Side-chain replacements in a minibinder against a MarR family regulator

Target, a DNA-binding MarR family transcriptional regulator from Bacteroidota: MKEKQKTIQDIRAFNRYYTRLLGLLDDHLLDSTYSLSEVRVLYEINAQQPVSASEVIAAMGIDKGYLSRVLKQFEKDKLIAKQVSGEDARVTLISLTPKGALLFNELNAASEEQITTLINKLSKEERQQLVDHMQSIKNLLGGDR

Starting minibinder, 63 residues: MTRKQRFFARRRAERRARIRELEARLRRLERSGGGNDEEIDAIEAEIRELDRQNEEDQILQAL

Here is the predicted structure of the unmutated complex.
Amino acid sequence: MKEKQKTIQDIRAFNRYYTRLLGLLDDHLLDSTYSLSEVRVLYEINAQQPVSASEVIAAMGIDKGYLSRVLKQFEKDKLIAKQVSGEDARVTLISLTPKGALLFNELNAASEEQITTLINKLSKEERQQLVDHMQSIKNLLGGDR
Amino acid sequence: MTRKQRFFARRRAERRARIRELEARLRRLERSGGGNDEEIDAIEAEIRELDRQNEEDQILQAL
């Protein structure tokens, strides 16, 4: 009981530190154009395109209604194009337009720059240690249990 | 359910109810034809802001 409570407190303290470190609630990452979740959807489309909405939902575990609204906005902004699947006419496949790809590249470069700033003062060995610890977190919390 | 969990659950439910109301209004306006573009844009913007606030709450709940 006391051990479990201490663990919970430590994880929550890490969450407060890490969200601040990454600026996840700062306006710099949520500049007036797109939200964090909208950017995550864009990244998922880039990684899997041509991709169906069902495949995006499965990969991200996000609400279907929410995804539908994000895709509508992306189509209105000309960031994505939809095509009927040649294999199954009931399936619509999503891909980035050239404008969507340009936006993805700009956001990806900004993200790489942020990470570079965070790790810049670390040695090669410390960078590897950081990655190993993050992988351990994924293994402990993200497994098929 | 804890007090923190009830607080965030209530906010999420309220925003989702508002989104459903706005979506129903949006469907009606889209069926009625032209002349409603500004109202449609305003409704879509409000829905998008409600979605953004729900995302922010998800992060805050983890803290």

The site includes a basic helical patch (target Tyr66, Arg69, Lys72, Gln73 and Lys76), a loop leading into a helix (target Thr33 to Glu38), and target Arg12, Asn15, Arg16, Thr19, Leu25 and Asp27. All structures here are computed, so every effect on binding is a prediction rather than a measurement.

Each mutant is compared with its parent, the best design so far, which changes only where stated. Residues belong to the binder unless marked as the target's.

1. What does p.Glu44Leu + p.Asp51Glu do? In the parent, Glu44 forms salt bridges with target Lys72 and Lys76, while Asp51 rests against target Tyr66 and pairs with target Arg69. Prediction: The mutant ranks worse. Glu51 keeps the aspartate's contacts, but Leu44 finds no stable partner, and Glu30 loses its bridge to target Lys72. Lost charge pairing may contribute, though either replacement could be responsible.

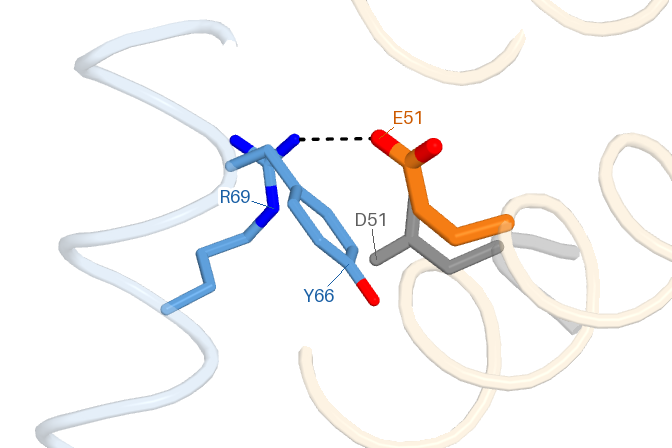
The p.Asp51Glu replacement beside target Tyr66 and Arg69, with the old side chain gray, the new one orange and target residues blue. Throughout, dashed lines are the polar contacts of just the one model drawn; the description keeps to bonds found in a majority of the models.

2. How does p.Arg48Met + p.Leu63Phe fare? Arg48 hydrogen-bonds to the backbone of target Thr33, pairs with target Glu38 and lies against target Gln73. Leu63 makes backbone hydrogen bonds to target Arg12 and Arg16 and touches target Asn15, Arg16 and Thr19. Prediction: This is a far poorer predicted binder. It cannot be placed reliably on the target. Removing arginine's polar contacts and enlarging the terminal side chain could both matter.

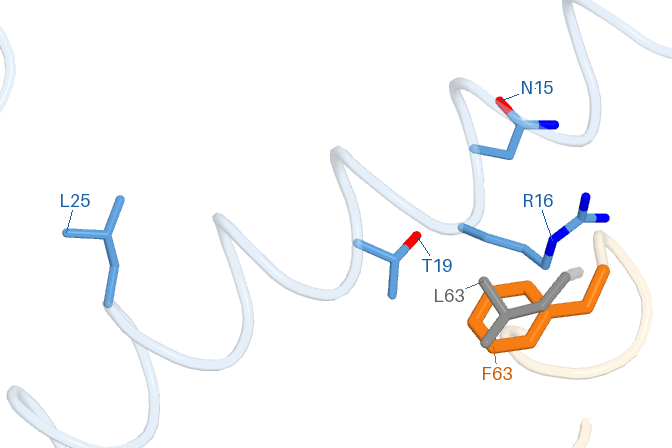
The p.Leu63Phe replacement with target Asn15, Arg16, Thr19 and Leu25.

3. What follows from p.Asp51Gly + p.Glu55Gln? Asp51 contacts target Tyr66 and Arg69, and Glu55 hydrogen-bonds to target Ser35 and Ser37 while nestling against target Leu36. Prediction: The modelled interaction gets much weaker. No dependable binding arrangement emerges. Glycine removes a carboxylate and tends to loosen helices, and glutamine accepts hydrogen bonds less strongly than glutamate, so either may be at fault.

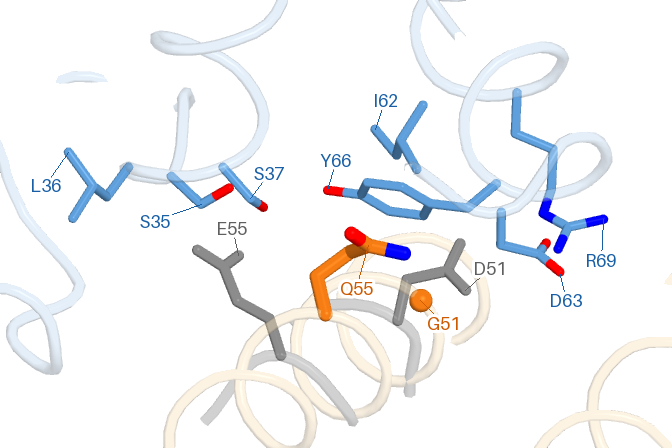
The p.Asp51Gly + p.Glu55Gln replacements with target Ser35, Leu36, Ser37, Tyr66 and Arg69.

4. What is the effect of p.Asp41Gln + p.Leu60Trp? Asp41 forms a salt bridge with target Lys76, and Leu60 only grazes target Leu25. Prediction: The pair is predicted to impair binding. Neither new residue holds a contact. Binder Arg16 gains a bridge to target Asp63, but Glu44 loses its bridge to target Lys72, Arg48 its packing against target Gln73, and Ala62 its backbone bond to target Asn15. Such scattered changes suggest a shift in how the binder sits.

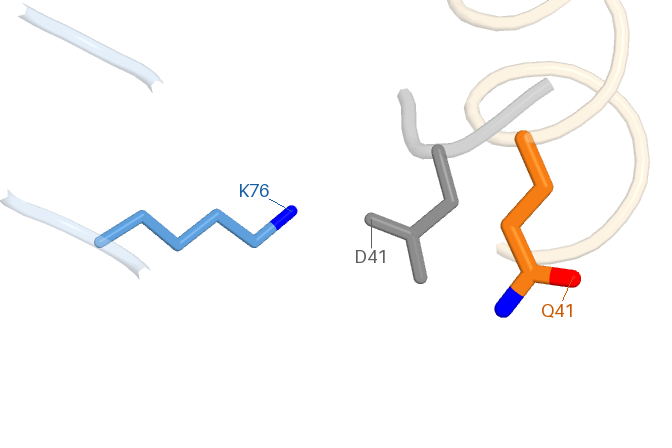
The p.Asp41Gln replacement beside target Lys76.

5. How does p.Leu60Glu compare with the parent? Leu60, near the end of helix 2, brushes target Leu25. Prediction: The mutant ranks better and becomes the parent. Glu60 touches target Leu25 just as lightly, so the contacts do not explain the gain. An acid may simply suit this peripheral position better than a hydrophobic group.

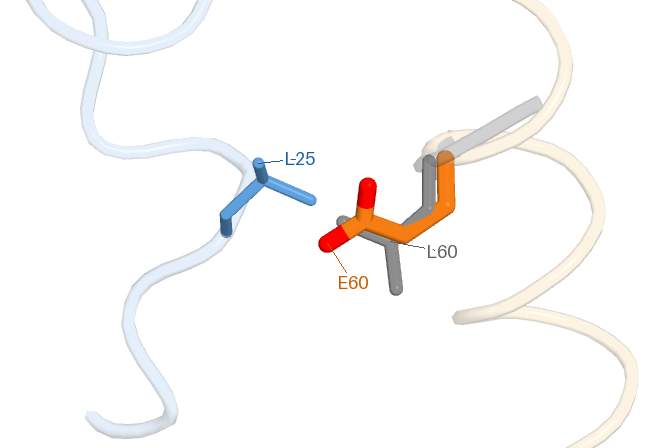
The p.Leu60Glu replacement beside target Leu25.

6. What happens with p.Lys4Met + p.Glu44Gln? Lys4, in helix 1, sits near the similarly charged target Arg12, and Glu44 pairs with target Lys72 and Lys76. Prediction: The ranking is essentially unchanged, and the parent stays. Met4 has no lasting contact, Gln44 hydrogen-bonds to target Lys76, and Ile19 settles against target Arg69. The charge at position 44 seems dispensable, although the replacements could be offsetting each other.

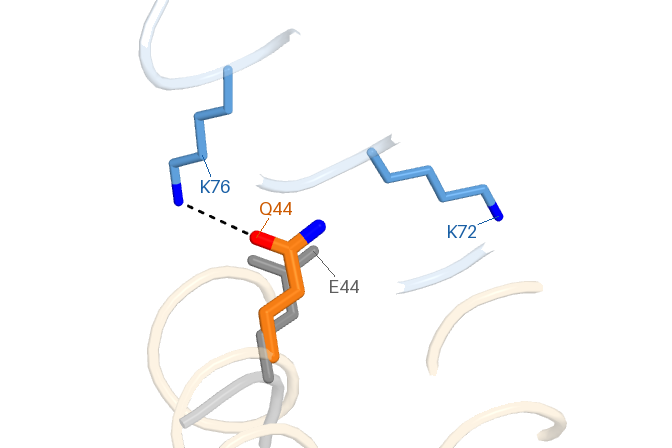
The p.Glu44Gln replacement with target Lys72 and Lys76.

7. What does p.Arg48Tyr do? From the middle of helix 2, Arg48 reaches target Thr33, Glu38 and Gln73. Prediction: The mutant ranks far worse. Its position on the target is uncertain. A rigid, neutral ring probably cannot reproduce the reach and positive charge that let arginine serve both a backbone carbonyl and a carboxylate.

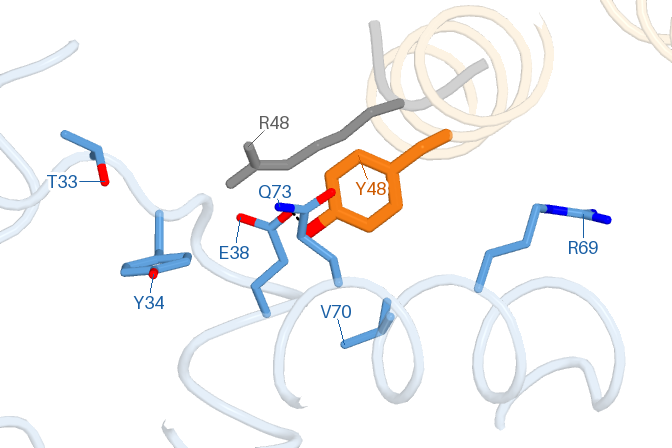
The p.Arg48Tyr replacement among target Thr33, Tyr34, Glu38, Arg69, Val70 and Gln73.

8. How does p.Lys4Glu + p.Arg48His fare? Lys4 lies near target Arg12, and Arg48 links target Thr33, Glu38 and Gln73. Prediction: The modelled interaction gets weaker. Glu4 only skims target Arg12, and His48 hardly reaches target Glu38. Ile19 gains packing against target Arg69, while Asp41 loses its bridge to target Lys76. The short, mostly neutral histidine is the likelier cause, though it is not tested alone.

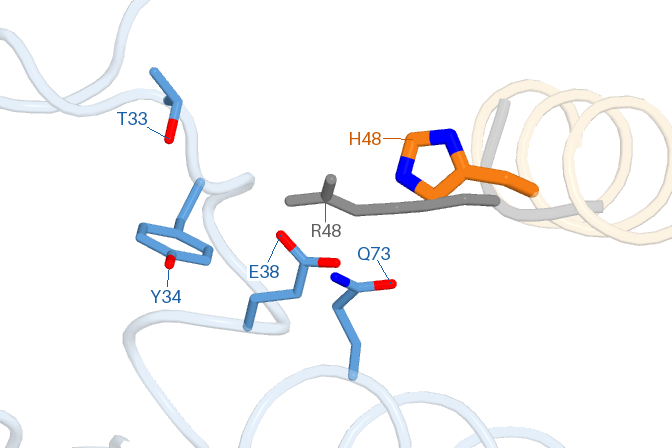
The p.Arg48His replacement with target Thr33, Tyr34, Glu38 and Gln73.

9. What comes of p.Glu44Val + p.Leu63Val? Glu44 pairs with target Lys72 and Lys76, and the terminal Leu63 meets target Arg12, Asn15, Arg16 and Thr19. Prediction: The result is a poorer predicted binder. Val44 makes no persistent contact. Val63 keeps the backbone bond to target Arg12 and packing against target Arg16 and Thr19, but loses the rest. Valine may be too short at either position, and its branching also suits helices poorly.

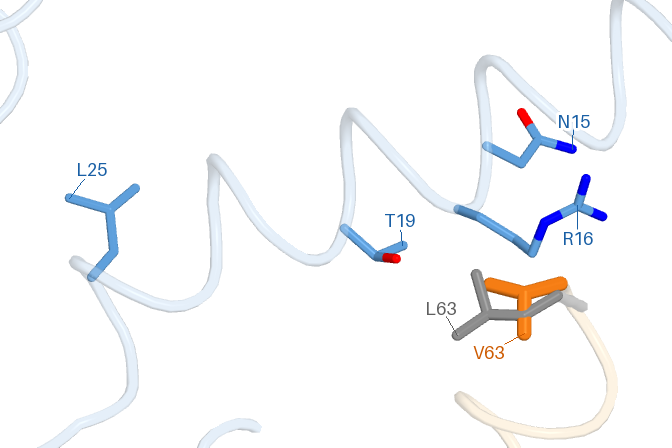
The p.Leu63Val replacement with target Asn15, Arg16, Thr19 and Leu25.

10. What is the effect of p.Asp51Asn? Asp51, in helix 2, lies against target Tyr66 and forms a salt bridge with target Arg69. Prediction: The replacement is predicted to impair binding greatly. Asn51 still touches the tyrosine, but the bridge is gone. Because asparagine is nearly the same size as aspartate, the missing negative charge is the probable reason.

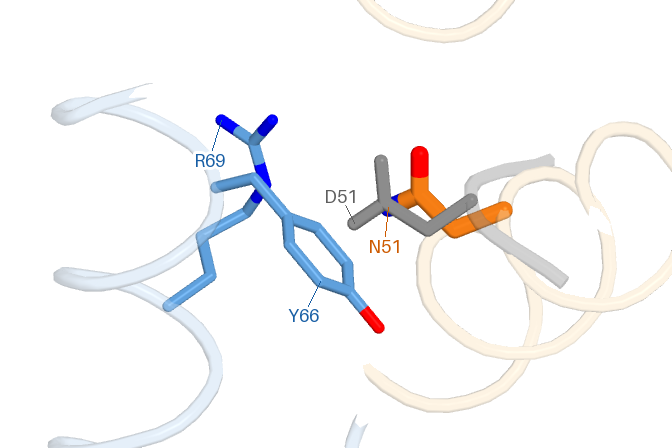
The p.Asp51Asn replacement beside target Tyr66 and Arg69.

11. What happens with p.Lys4Arg + p.Arg16Met? Both sit in helix 1, where Lys4 is near target Arg12 and binder Arg16 has no regular partner on the target. Prediction: This is a better predicted binder, and both replacements pass into the new parent. Arg4 still faces a like charge and Met16 holds no target contact, so the interface offers no explanation. Neither replacement can be credited alone.

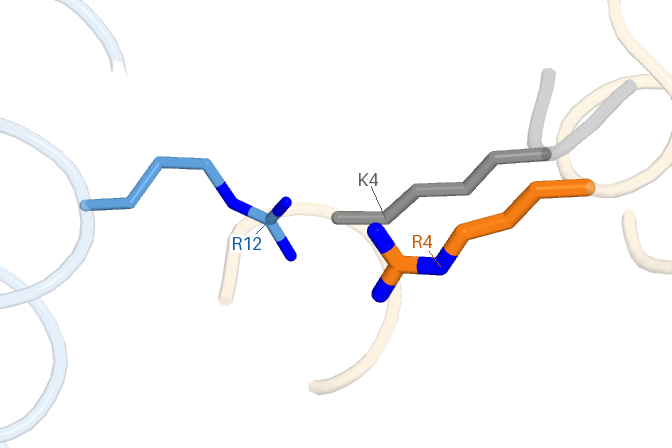
The p.Lys4Arg replacement near target Arg12.

12. How does p.Arg48Met fare on its own? Arg48 still bonds to target Thr33 and Glu38 and leans on target Gln73. Prediction: It ranks worse. Met48 makes only glancing contact with target Glu38 and Gln73, suggesting that length and flexibility cannot replace the charged tip. The larger drop in mutant 2 hints at an added cost from Phe63, although the parents differ.

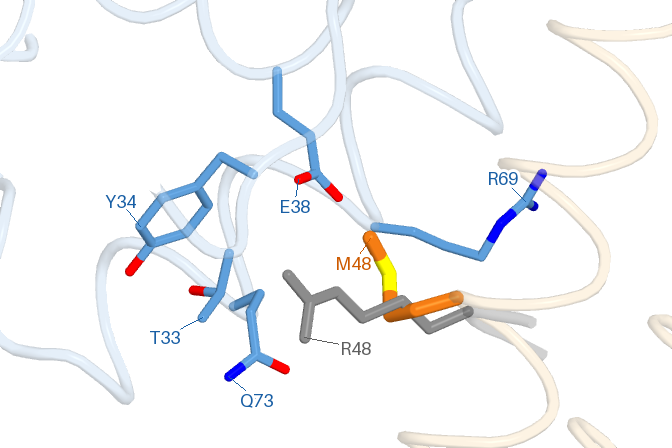
The p.Arg48Met replacement with target Thr33, Tyr34, Glu38, Arg69 and Gln73.

13. What does p.Asp51Asn do in the current parent? Asp51 contacts target Tyr66 and Arg69 as before. Prediction: The modelled interaction again gets much weaker. Asn51 keeps only the tyrosine contact. Elsewhere, Arg48 gains packing against target Glu38 and Arg52 pairs with target Asp27, which also comes near the like-charged binder Glu56. The new salt bridge apparently cannot compensate for the lost one.

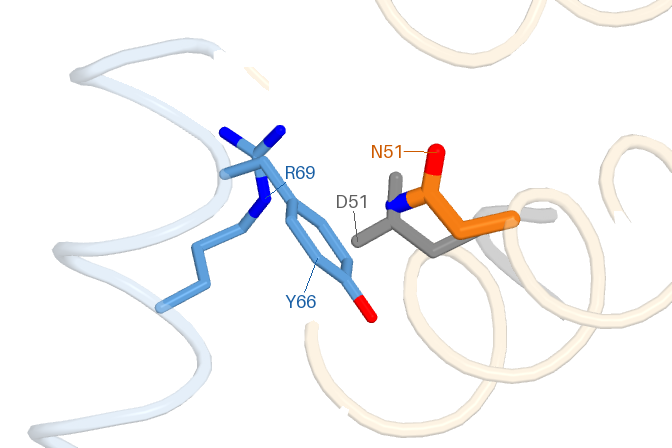
The p.Asp51Asn replacement with target Tyr66 and Arg69.

14. What follows from p.Asp51Ala? This trims the side chain that meets target Tyr66 and Arg69 to a methyl group. Prediction: The mutant ranks far worse. No trustworthy placement is found. Alanine favors helices, so loss of the carboxylate is a likelier cause than a damaged helix, in agreement with the asparagine mutants.

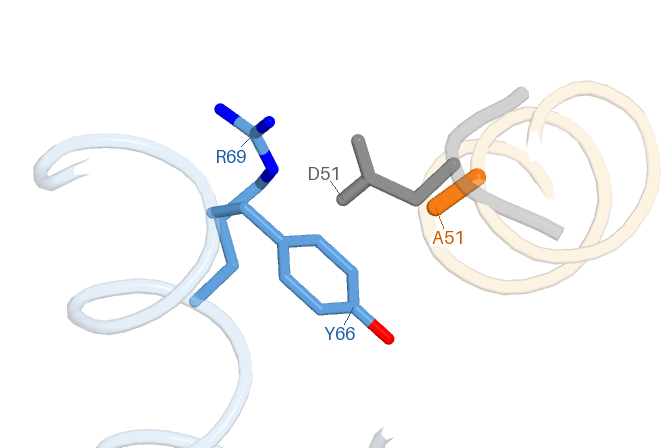
The p.Asp51Ala replacement beside target Tyr66 and Arg69.

15. How does p.Ile19Trp + p.Glu30Tyr compare? In helix 1, Ile19 lightly touches target Arg69, and Glu30 forms a salt bridge with target Lys72. Prediction: The pair yields a much poorer predicted binder. The complex is too uncertain for new contacts to be read. Crowding by the aromatic rings and loss of the acid are both plausible causes.

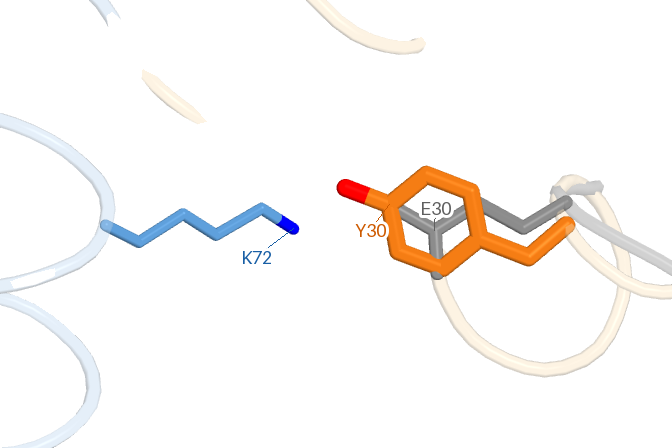
The p.Glu30Tyr replacement near target Lys72, with the mutant laid onto the parent's pose.

16. What is the effect of p.Ile19Arg? Ile19 sits just within reach of target Arg69. Prediction: The replacement is predicted to impair binding severely. Arg19 merely brushes target Tyr66 and Arg69, and Asp51 loses its salt bridge to the latter. The added positive charge may repel the target arginine or compete for Asp51, disrupting the pair without altering either partner.

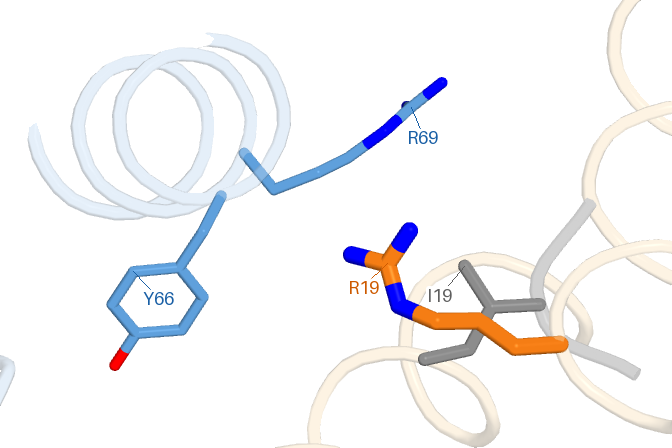
The p.Ile19Arg replacement with target Tyr66 and Arg69.

17. What comes of p.Glu44Met? Glu44, in helix 2, forms salt bridges with target Lys72 and Lys76. Prediction: The modelled interaction gets stronger, and this mutant becomes the parent. Met44 lies against target Lys72, Gln73 and Lys76. New packing also joins Leu26 to target Lys72, Asp41 to target Lys76, and Ile47 to target Arg69. Flexible, unbranched methionine probably fits along the lysines' hydrocarbon stems, where leucine and valine, each in a double mutant, make no stable contact.

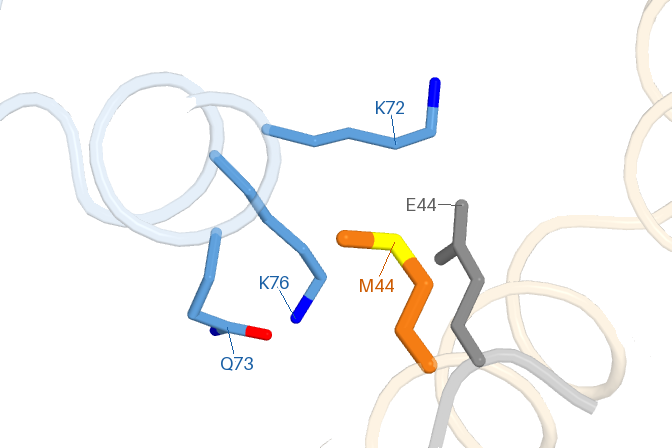
The p.Glu44Met replacement with target Lys72, Gln73 and Lys76.

18. What happens with p.Arg48Gln? Arg48 bonds to the backbone of target Thr33, pairs with target Glu38 and touches target Gln73. Prediction: The mutant ranks worse. Gln48 hydrogen-bonds to target Glu38 and rests against target Glu38 and Gln73, while Arg52 gains a bridge to target Asp27. A neutral amide seems an incomplete substitute, lacking both arginine's salt bridge and its bond to the target backbone.

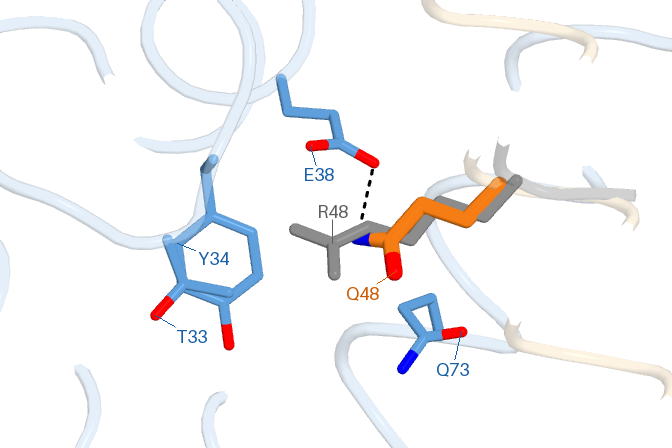
The p.Arg48Gln replacement with target Thr33, Tyr34, Glu38 and Gln73.

The best design overall is mutant 17, which carries p.Lys4Arg + p.Arg16Met + p.Glu44Met + p.Leu60Glu. It ranks far better than the starting design, and its interface is modelled with confidence.

Final sequence: MTRRQRFFARRRAERMARIRELEARLRRLERSGGGNDEEIDAIMAEIRELDRQNEEDQIEQAL

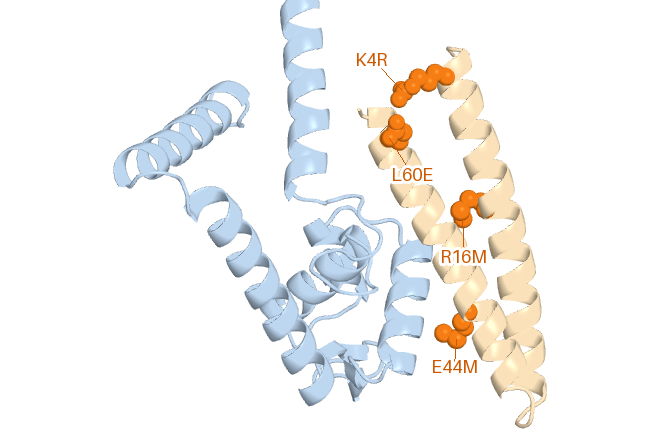
The final complex, with the target pale blue, the binder pale orange and side chains that differ from the start as orange spheres.

The predictions favor an interface carried mainly by helix 2. They call for aspartate at position 51, paired with target Arg69, and arginine at 48, spanning target Glu38 and the backbone of target Thr33. At 44 they prefer methionine to glutamate, suggesting that a basic patch can reward nonpolar packing when acids surround it, as Glu23, Glu30 and Asp41 do here.

Further along, Glu55 hydrogen-bonds to target Ser35, Leu36 and Ser37, Ile59 covers target Leu25, and the Leu63 backbone bonds to target Arg12 and Arg16. These contacts and the surrounding acids look worth keeping, though none is tested alone. Glu60, and Arg4 together with Met16, are favored for reasons the contacts do not reveal.

The predictions disfavor neutralizing position 51, putting a positive charge nearby at 19, or exchanging Arg48 for a shorter, neutral or aromatic side chain. Large rings at 19, 30, 60 and 63 also deserve caution, although that evidence comes only from double mutants.